The target was a glutathione S-transferase-like protein from Sphingomonadaceae.

Target sequence: MIEAFRPVLYLKSTCPHCLKLRIFLLEAGLLERFDQRIFTQGDDAEAAIRADLAAHFDKVTFPAVQYEPGRFMKDSDAIIAHYAAVAGVDVEGLPIFAAYAQGVLPKYMETRRELTALKQDA

The starting design was an 88-residue helical minibinder: NDSDIPQELLRRLGRRRYARIAKRIRRIFREMYREHGEAAAIDPALRAEFRRRVRRVFREFGFEPTDEMVDFVARSVIAAFDIFHPDQ

Backbone model:
Amino acid sequence: MIEAFRPVLYLKSTCPHCLKLRIFLLEAGLLERFDQRIFTQGDDAEAAIRADLAAHFDKVTFPAVQYEPGRFMKDSDAIIAHYAAVAGVDVEGLPIFAAYAQGVLPKYMETRRELTALKQDA
Amino acid sequence: NDSDIPQELLRRLGRRRYARIAKRIRRIFREMYREHGEAAAIDPALRAEFRRRVRRVFREFGFEPTDEMVDFVARSVIAAFDIFHPDQ
């Protein structure tokens, strides 16, 4: 082991962008190198997880990663691009990730927008 | 101004150029590791040399990095090295 610190993922269980990151890391073979802090809205872990991120960000969003002690980054696409680059992962060679990120997720987001629009028209 | 290093690098370079820079840097570290073993990752003089080479790669792609950007990318490449070894 060259580095002692294990990066920490901060995840919300129902967040579609958190799932995007988890699928990428799993299929790329990187996920086991991360510690994970995951919560479901309203569970006992939520407050501590949000407090840790609030110390480092004006706005708390998920996913986030503590990549070094006290150093955080967020935005699922930025995290994916970074780790793909430094670990040498060909993202286009990840079919399960592509199916989710380019298929399922965009359709989910489209459906959410349509639902929001229908509720406003009610 | 937002100076989150990985987001700033990706915003200014784009994903393709960042990946190409990282590929060159991974090759450099792999060569240093082959020559020096674990000392490439922990010896202060070798780490300083690696950072100099990282800065040079950024400059070859037309990008002037800050010291903090060089440190971040260098440390990130070393950390990721444990996951994949080039002679698999």

The site centred on the target helix running from A78 to A87, which presented mostly small, nonpolar side chains around H82. Beside it lay the target strands bearing Y67, E68 and M73, a helix bearing L30 and R33, and the N-terminus. All the structures and binding effects described here came from computation, and none was measured. Each variant was built on, and compared with, the best design so far, called the template.

## Variant 1: positions 26 and 83

For R26→T + I83→D, the predicted outcome was a large loss of affinity. Binder R26 had hydrogen-bonded to the backbone of target A85 and rested against G88, while binder I83 had lain against target L30 and R33. The variant could not be placed reliably. Shortening the arginine or bringing a carboxylate up to a leucine could each have been costly.

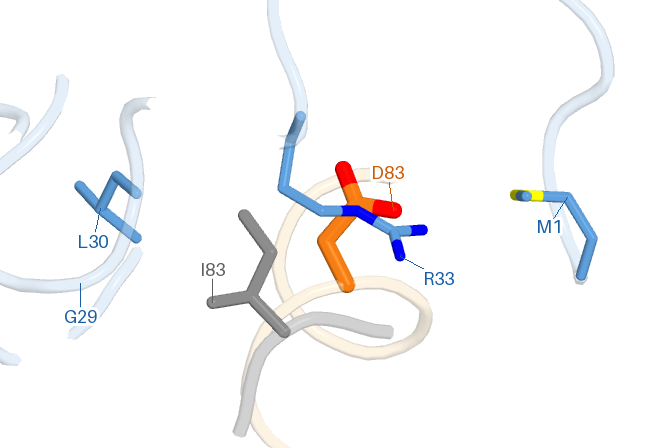
I83→D overlaid on the template pose near target L30 and R33, with the old side chain gray, the new one orange and target residues blue. Here and below, any dashes link polar atoms that lie close in one sampled model; the text counts only contacts that most of the models share.

## Variant 2: positions 22 and 75

A22→M + R75→L was probably a much worse binder, according to the prediction. Binder A22 had sat against target A85, and binder R75 had formed a salt bridge with target E68. No dependable pose emerged. Leucine cannot make that ion pair, and methionine may have been too long for the space an alanine had filled.

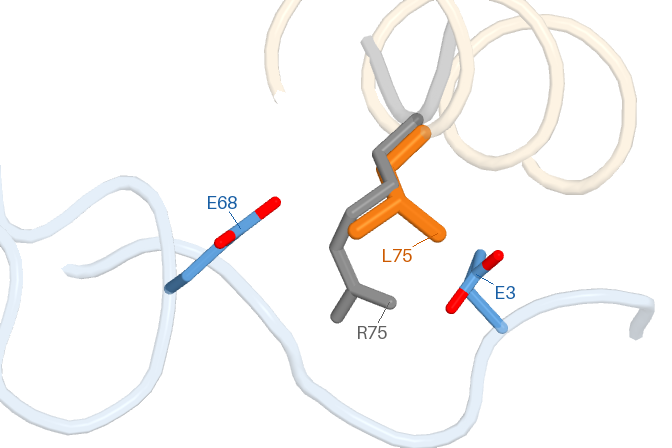
R75→L overlaid on the template pose, with target E3 and E68.

## Variant 3: positions 72 and 81

Computed against the template, F72→Y + F81→Q was strongly negative for binding. Binder F72 had nestled against target Y67 and H82, whereas binder F81 had no consistent partner on the target. The new arrangement was uncertain. The added hydroxyl may have been hard to accommodate, or glutamine may have weakened the binder's own hydrophobic packing.

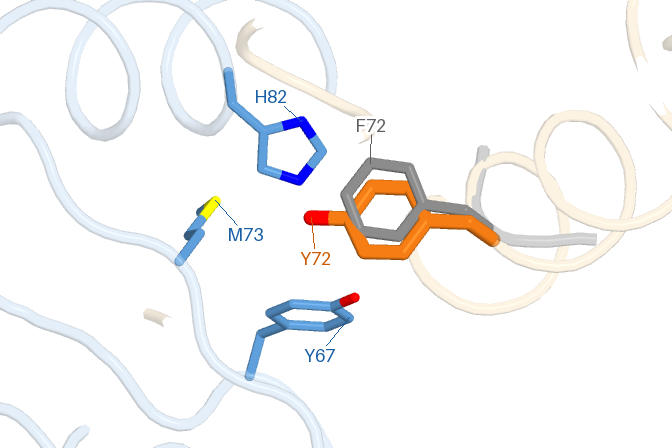
F72→Y overlaid on the template pose, with target Y67, M73 and H82.

## Variant 4: positions 75 and 81

The computed verdict on R75→S + F81→N was reduced binding. Serine only grazed target E68, and the salt bridge was gone. Binder N81, like the phenylalanine before it, made no lasting contact. New contacts from binder Q7 to target A78 and binder R26 to target A87 did not compensate. The lost ion pair was a plausible cause, though an internal cost at position 81 was also possible.

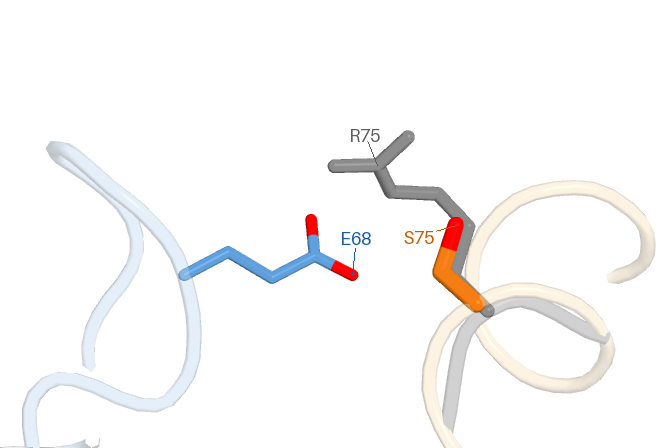
R75→S beside target E68.

## Variant 5: positions 80 and 82

All told, the A80→W + D82→M variant was predicted to bind the target more weakly. Binder A80 had fitted against target V86 and A87, and binder D82 had brushed target R33. The binder now adopted a different pose, with its tryptophan on target I96 and A99 and its methionine on target L19 and R22. The indole may simply have been too large for the original seat.

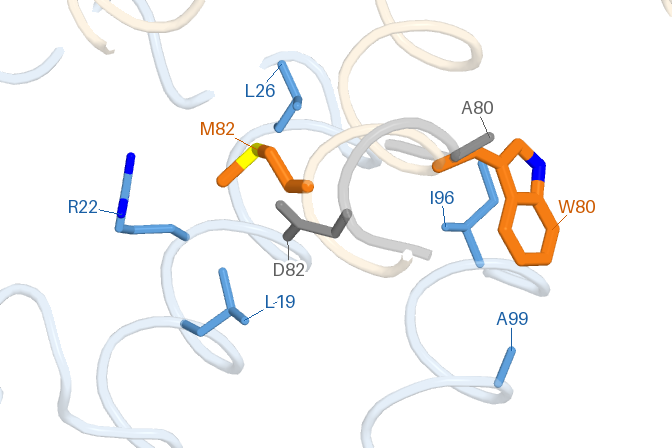
A80→W + D82→M, with the old binder overlaid on the new pose, near target L19, R22, I96 and A99.

## Variant 6: positions 75 and 84

R75→Y + F84→Y brought a large predicted loss of affinity. In the template, binder R75 had paired with target E68, and binder F84 had leaned on target L30 and A87. The variant had no trustworthy placement, so I could only infer a cost from removing the charge, from putting a hydroxyl among nonpolar groups, or from both.

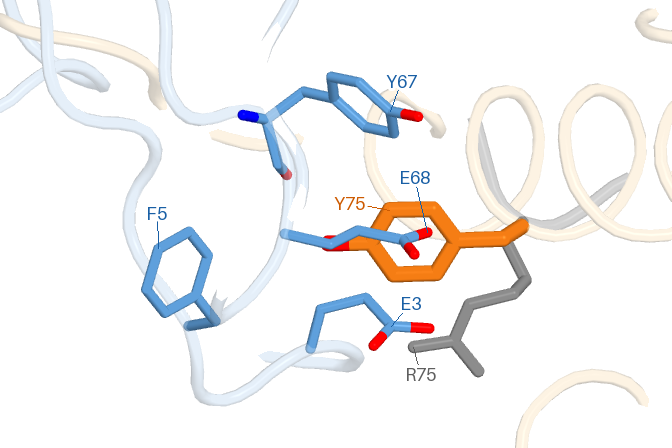
R75→Y overlaid on the template pose, with target E3, F5, Y67 and E68.

## Variant 7: positions 72 and 80

F72→M + A80→P was modelled as probably a far worse binder. The original phenylalanine had met target Y67 and H82, and the alanine target V86 and A87, but the new contacts could not be established. Proline was the natural suspect, since it lacks the amide hydrogen needed for helical hydrogen bonding and could have distorted binder helix 5. It was not tested alone, however.

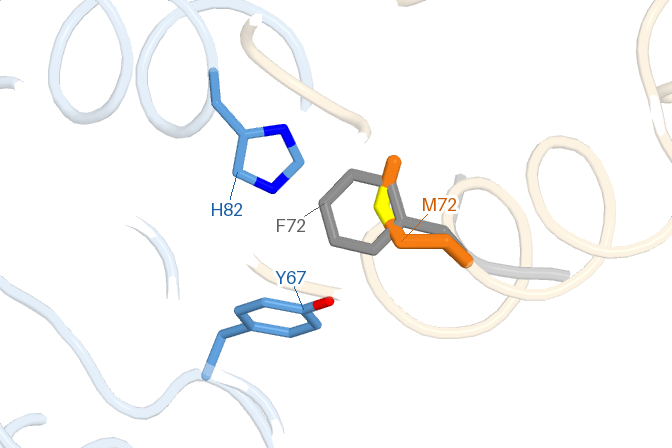
F72→M overlaid on the template pose, with target Y67 and H82.

## Variant 8: positions 10 and 26

Relative to the template, L10→A + R26→K was computed to be strongly negative for binding. Binder L10 had covered target A78 and A81, and binder R26 had reached the backbone of target A85. No convincing pose was found. Alanine offers less nonpolar surface, and lysine keeps the charge without arginine's hydrogen-bonding geometry, so the grip on either end of the target helix may have suffered.

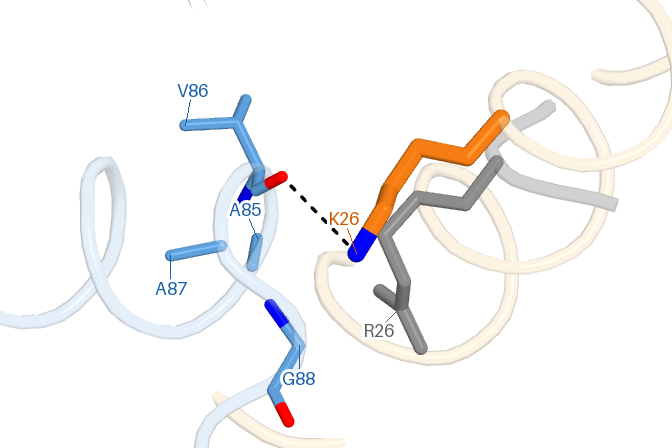
R26→K with target A85, V86, A87 and G88.

## Variant 9: positions 18 and 79

The verdict on Y18→A + A79→F was reduced predicted binding. Binder Y18 had hydrogen-bonded to target H82 and lain against both H82 and A85, and alanine kept none of this. Binder R15 also left target A81. Binder position 79, previously free of steady contact, now reached target P7, R33, F34 and Y83. That patch could apparently receive an aromatic ring, although the pair was still a net loss.

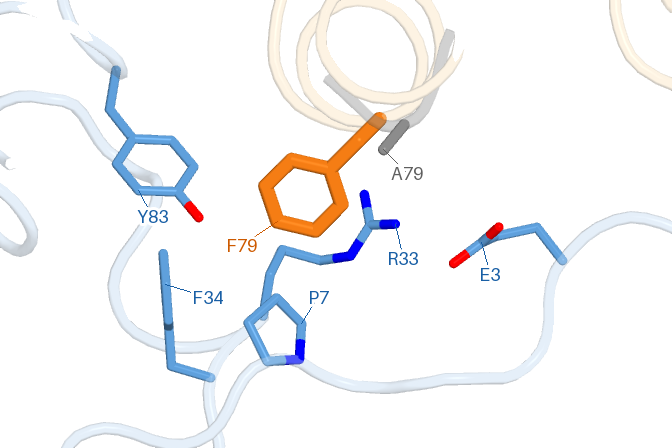
A79→F with target P7, R33, F34 and Y83.

## Variant 10: positions 26 and 78

Overall, the R26→S + I78→Y variant was expected to bind more weakly. Serine hydrogen-bonded to the backbone of target V86, replacing arginine's contacts with A85 and G88. Binder position 78 engaged the target neither before nor after. Binder R15 gained target D77, while binder Y18 lost target A85. A short polar residue may have been an imperfect replacement, or the tyrosine may have disturbed the binder internally.

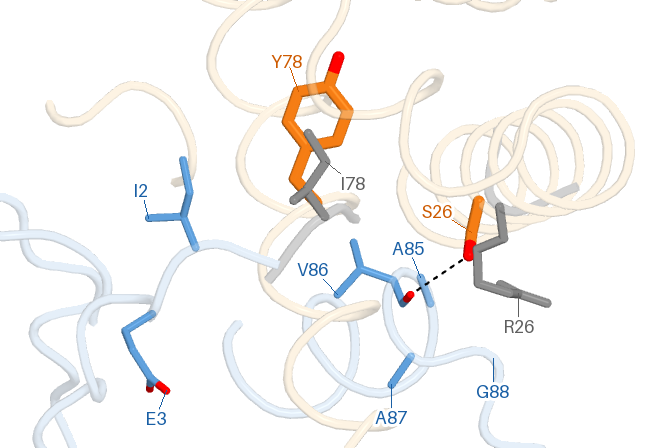
R26→S + I78→Y with target I2, E3 and A85 through G88.

## Variant 11: positions 18 and 72

For Y18→M + F72→A, the prediction was essentially no change in affinity. Both rings had contacted target H82, yet methionine now only skimmed target A85 and alanine hardly reached target E68. Binder I83 also lost target L30. The contacts did not explain this tolerance, but it suggested that neither ring was indispensable. The substitutions were not kept.

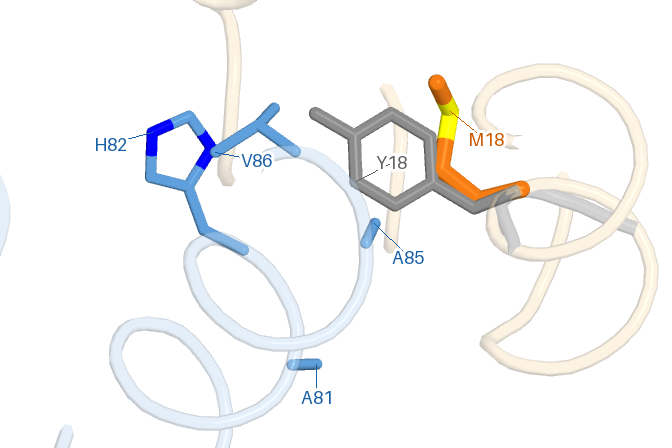
Y18→M with target A81, H82, A85 and V86.

## Variant 12: positions 76 and 81

By prediction, S76→Y + F81→W was probably a much worse binder. Binder S76 had sat close against target V86, while binder F81 had made no steady contact. The variant found no reliable orientation. Tyrosine may have crowded the target helix, or tryptophan may have strained the binder's fold.

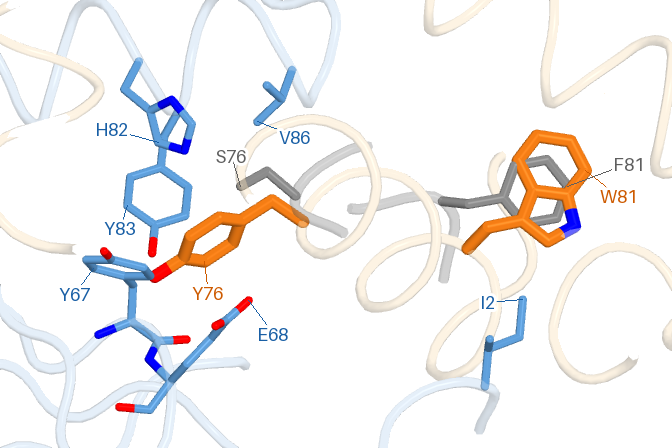
S76→Y + F81→W overlaid on the template pose, with target I2, Y67, H82, Y83 and V86.

## Variant 13: positions 19 and 41

The computed effect of A19→L + A41→V was strongly negative for binding. Leucine made fuller contact with target A85, which the alanine had just grazed, but valine lost the contact with target I2. The pose shifted: binder F84 gained target R33, while binder R15, Y18 and A80 lost their packing against target A81, H82 and A87, respectively. The extra bulk may have levered the binder out of position.

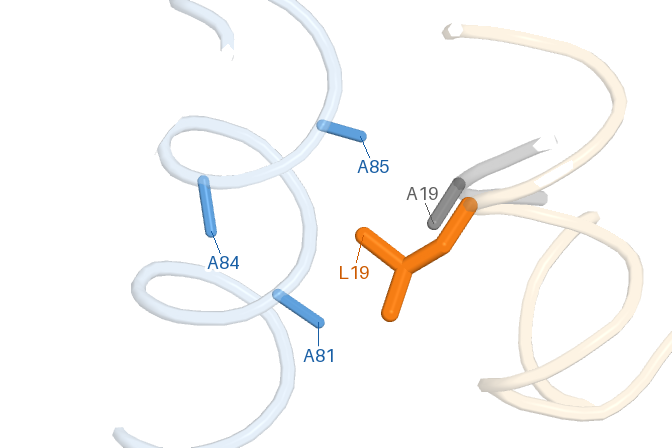
A19→L with target A81, A84 and A85.

## Variant 14: positions 18 and 81

The modelled verdict on Y18→N + F81→W was greatly reduced binding. Of these two binder residues, only Y18 had engaged the target, at H82 and A85, and the variant's pose was unresolved. Every variant altering binder F81 had fared poorly, hinting at a structural role, though each had carried a second substitution.

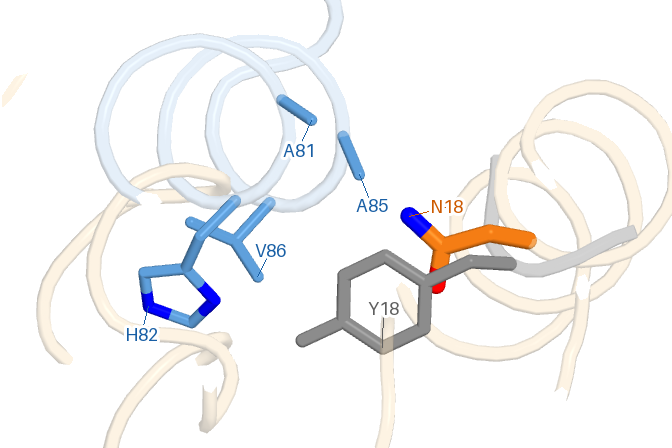
Y18→N overlaid on the template pose, with target A81, H82, A85 and V86.

## Variant 15: positions 3 and 82

All told, the S3→Q + D82→F variant was predicted to bind far more strongly. Binder position 3 had no steady contact in either form. Where the aspartate had brushed target R33, phenylalanine settled against target I2. Binder F84 added target R33, F34 and Y83, while binder S76, A80 and I83 gave up target V86, A87 and L30, respectively.

Better hydrophobic burial at the end of binder helix 5 seemed the likeliest explanation, although neither substitution was isolated. Both were carried forward in the new template.

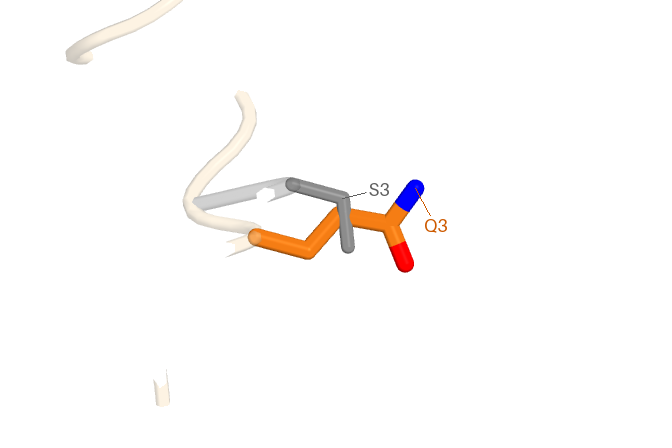
S3→Q, with no target residue near enough to be drawn.

## Variant 16: positions 7 and 42

For Q7→N + I42→K, the predicted outcome was a gain of affinity. The shorter amide preserved the hydrogen bond to the backbone of target K74. Lysine lay against target I2, which isoleucine had scarcely reached, and binder R26 lost its contact with target G88. Lysine's long methylene chain can cover a nonpolar group while leaving its charge in water, which may have helped. The two substitutions entered the template together.

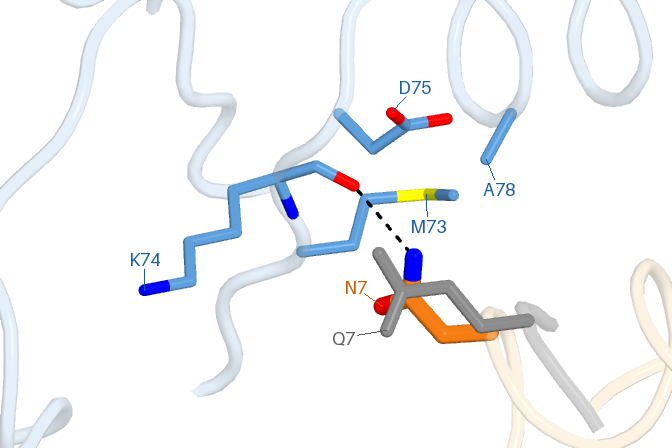
Q7→N with target M73, K74, D75 and A78.

## Variant 17: positions 3 and 10

Q3→M + L10→M was probably neutral for binding, as modelled. Binder Q3 had by now been lightly touching target H56, G70, R71 and F72, and methionine made firmer contact with target H56 and F57. Binder M10 kept target A78 but lost A81. A gain and a loss may have cancelled, or neither may have mattered much. The template stayed as it was.

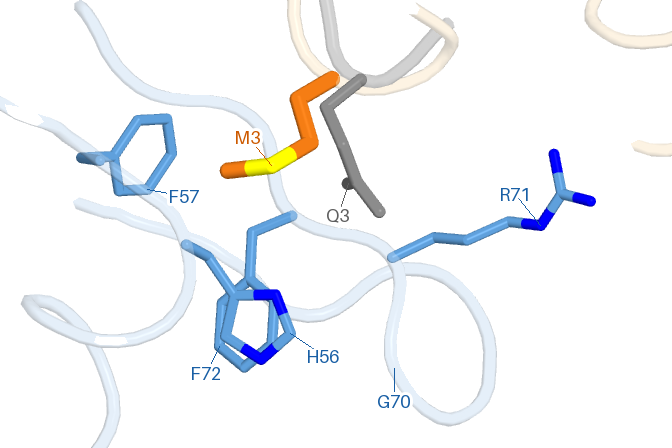
Q3→M with target H56, F57, G70, R71 and F72.

## Variant 18: positions 6 and 38

Computed against the template, P6→F + E38→V was negative for binding. The proline had rested on target Y67 and M73, whereas phenylalanine lay on target A78, A81 and H82, with binder D2 and Q3 taking up the vacated partners. The glutamate had contacted target M1 and I2 and hydrogen-bonded to the M1 backbone, but valine kept only I2.

Binder R15 also lost a salt bridge to target E92, and binder I83 left target A4. The new contacts, including a hydrogen bond from binder D2 to target Y67, apparently did not repay these losses.

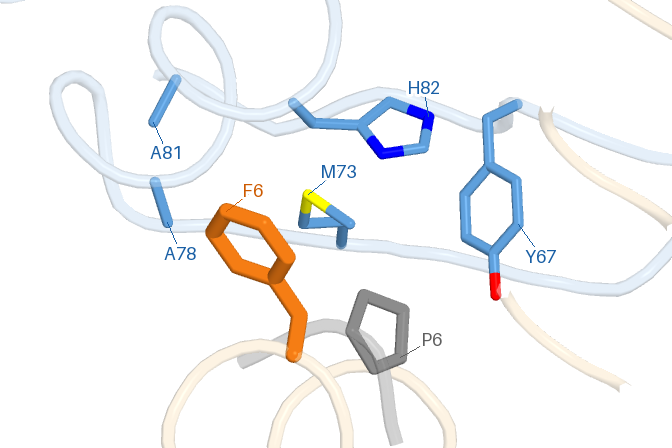
P6→F with target Y67, M73, A78, A81 and H82.

## Variant 19: positions 84 and 85

The predicted verdict on F84→G + H85→D was sharply reduced binding. Binder F84 had been surrounded by target L30, R33, F34, Y83 and A87, and binder H85 had grazed target R33. Neither replacement held a steady contact. Binder R15 lost its bridge to target E92, and binder E38 its packing with target M1 and I2, though contacts returned at target V86 and G88. Removing the ring was the most plausible cause, but glycine's flexibility or the added charge could have contributed.

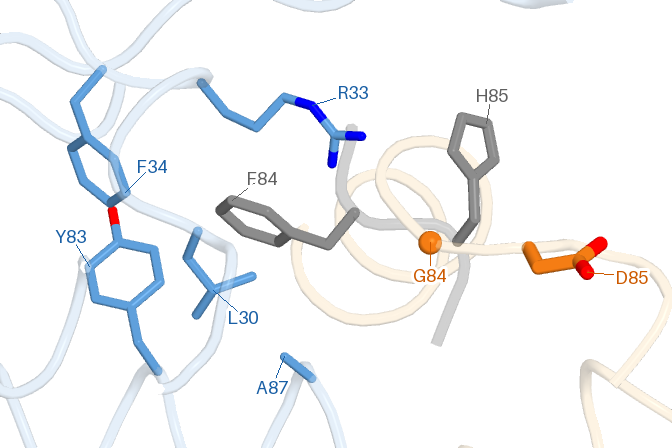
F84→G + H85→D with target L30, R33, F34, Y83 and A87.

## The best design and what the target favored

The best design was variant 16, carrying S3→Q + Q7→N + I42→K + D82→F. It was predicted to bind far better than the start, and its interface was modelled with confidence.

Final sequence: NDQDIPNELLRRLGRRRYARIAKRIRRIFREMYREHGEAAAKDPALRAEFRRRVRRVFREFGFEPTDEMVDFVARSVIAAFFIFHPDQ

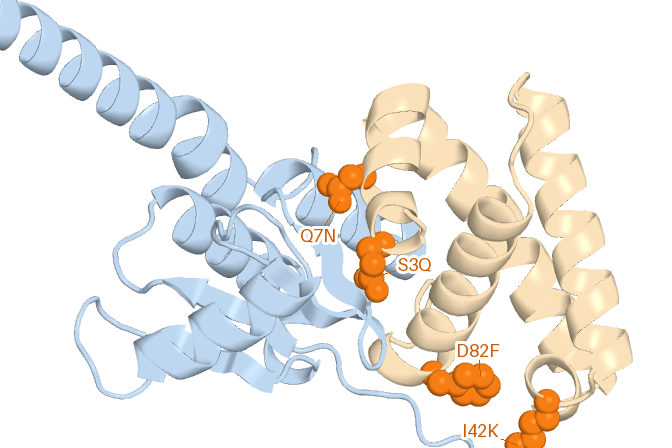
The final complex, with the target pale blue, the binder pale orange and side chains that differ from the start as orange spheres.

The predictions favored a close fit along the target's alanine-rich helix, made by binder L10 and the small A22 and A80, with more generous hydrophobic contact beside it. Binder F84 filled the patch around target L30, F34 and Y83, and binder I83 met target A4 and R33. An aromatic at binder position 82 and a long side chain at 42 covered target I2, while the compact binder P6 sat on target Y67 and M73.

Around these, the favored design placed hydrogen-bonding side chains at binder positions 7, 26 and 38, reaching the target backbone at K74, A85 and M1. Arginines at binder positions 15 and 75 paired with target E92 and E68. Binder Y18 and F72 both met target H82, yet could be exchanged together for methionine and alanine at little predicted cost.

Because all substitutions came in pairs, lessons about single positions remained inferences. With that caution, the predictions argued against added bulk at binder positions 19, 22, 76 and 80, against proline within helix 5, and against replacing binder R26, R75, F81 or F84.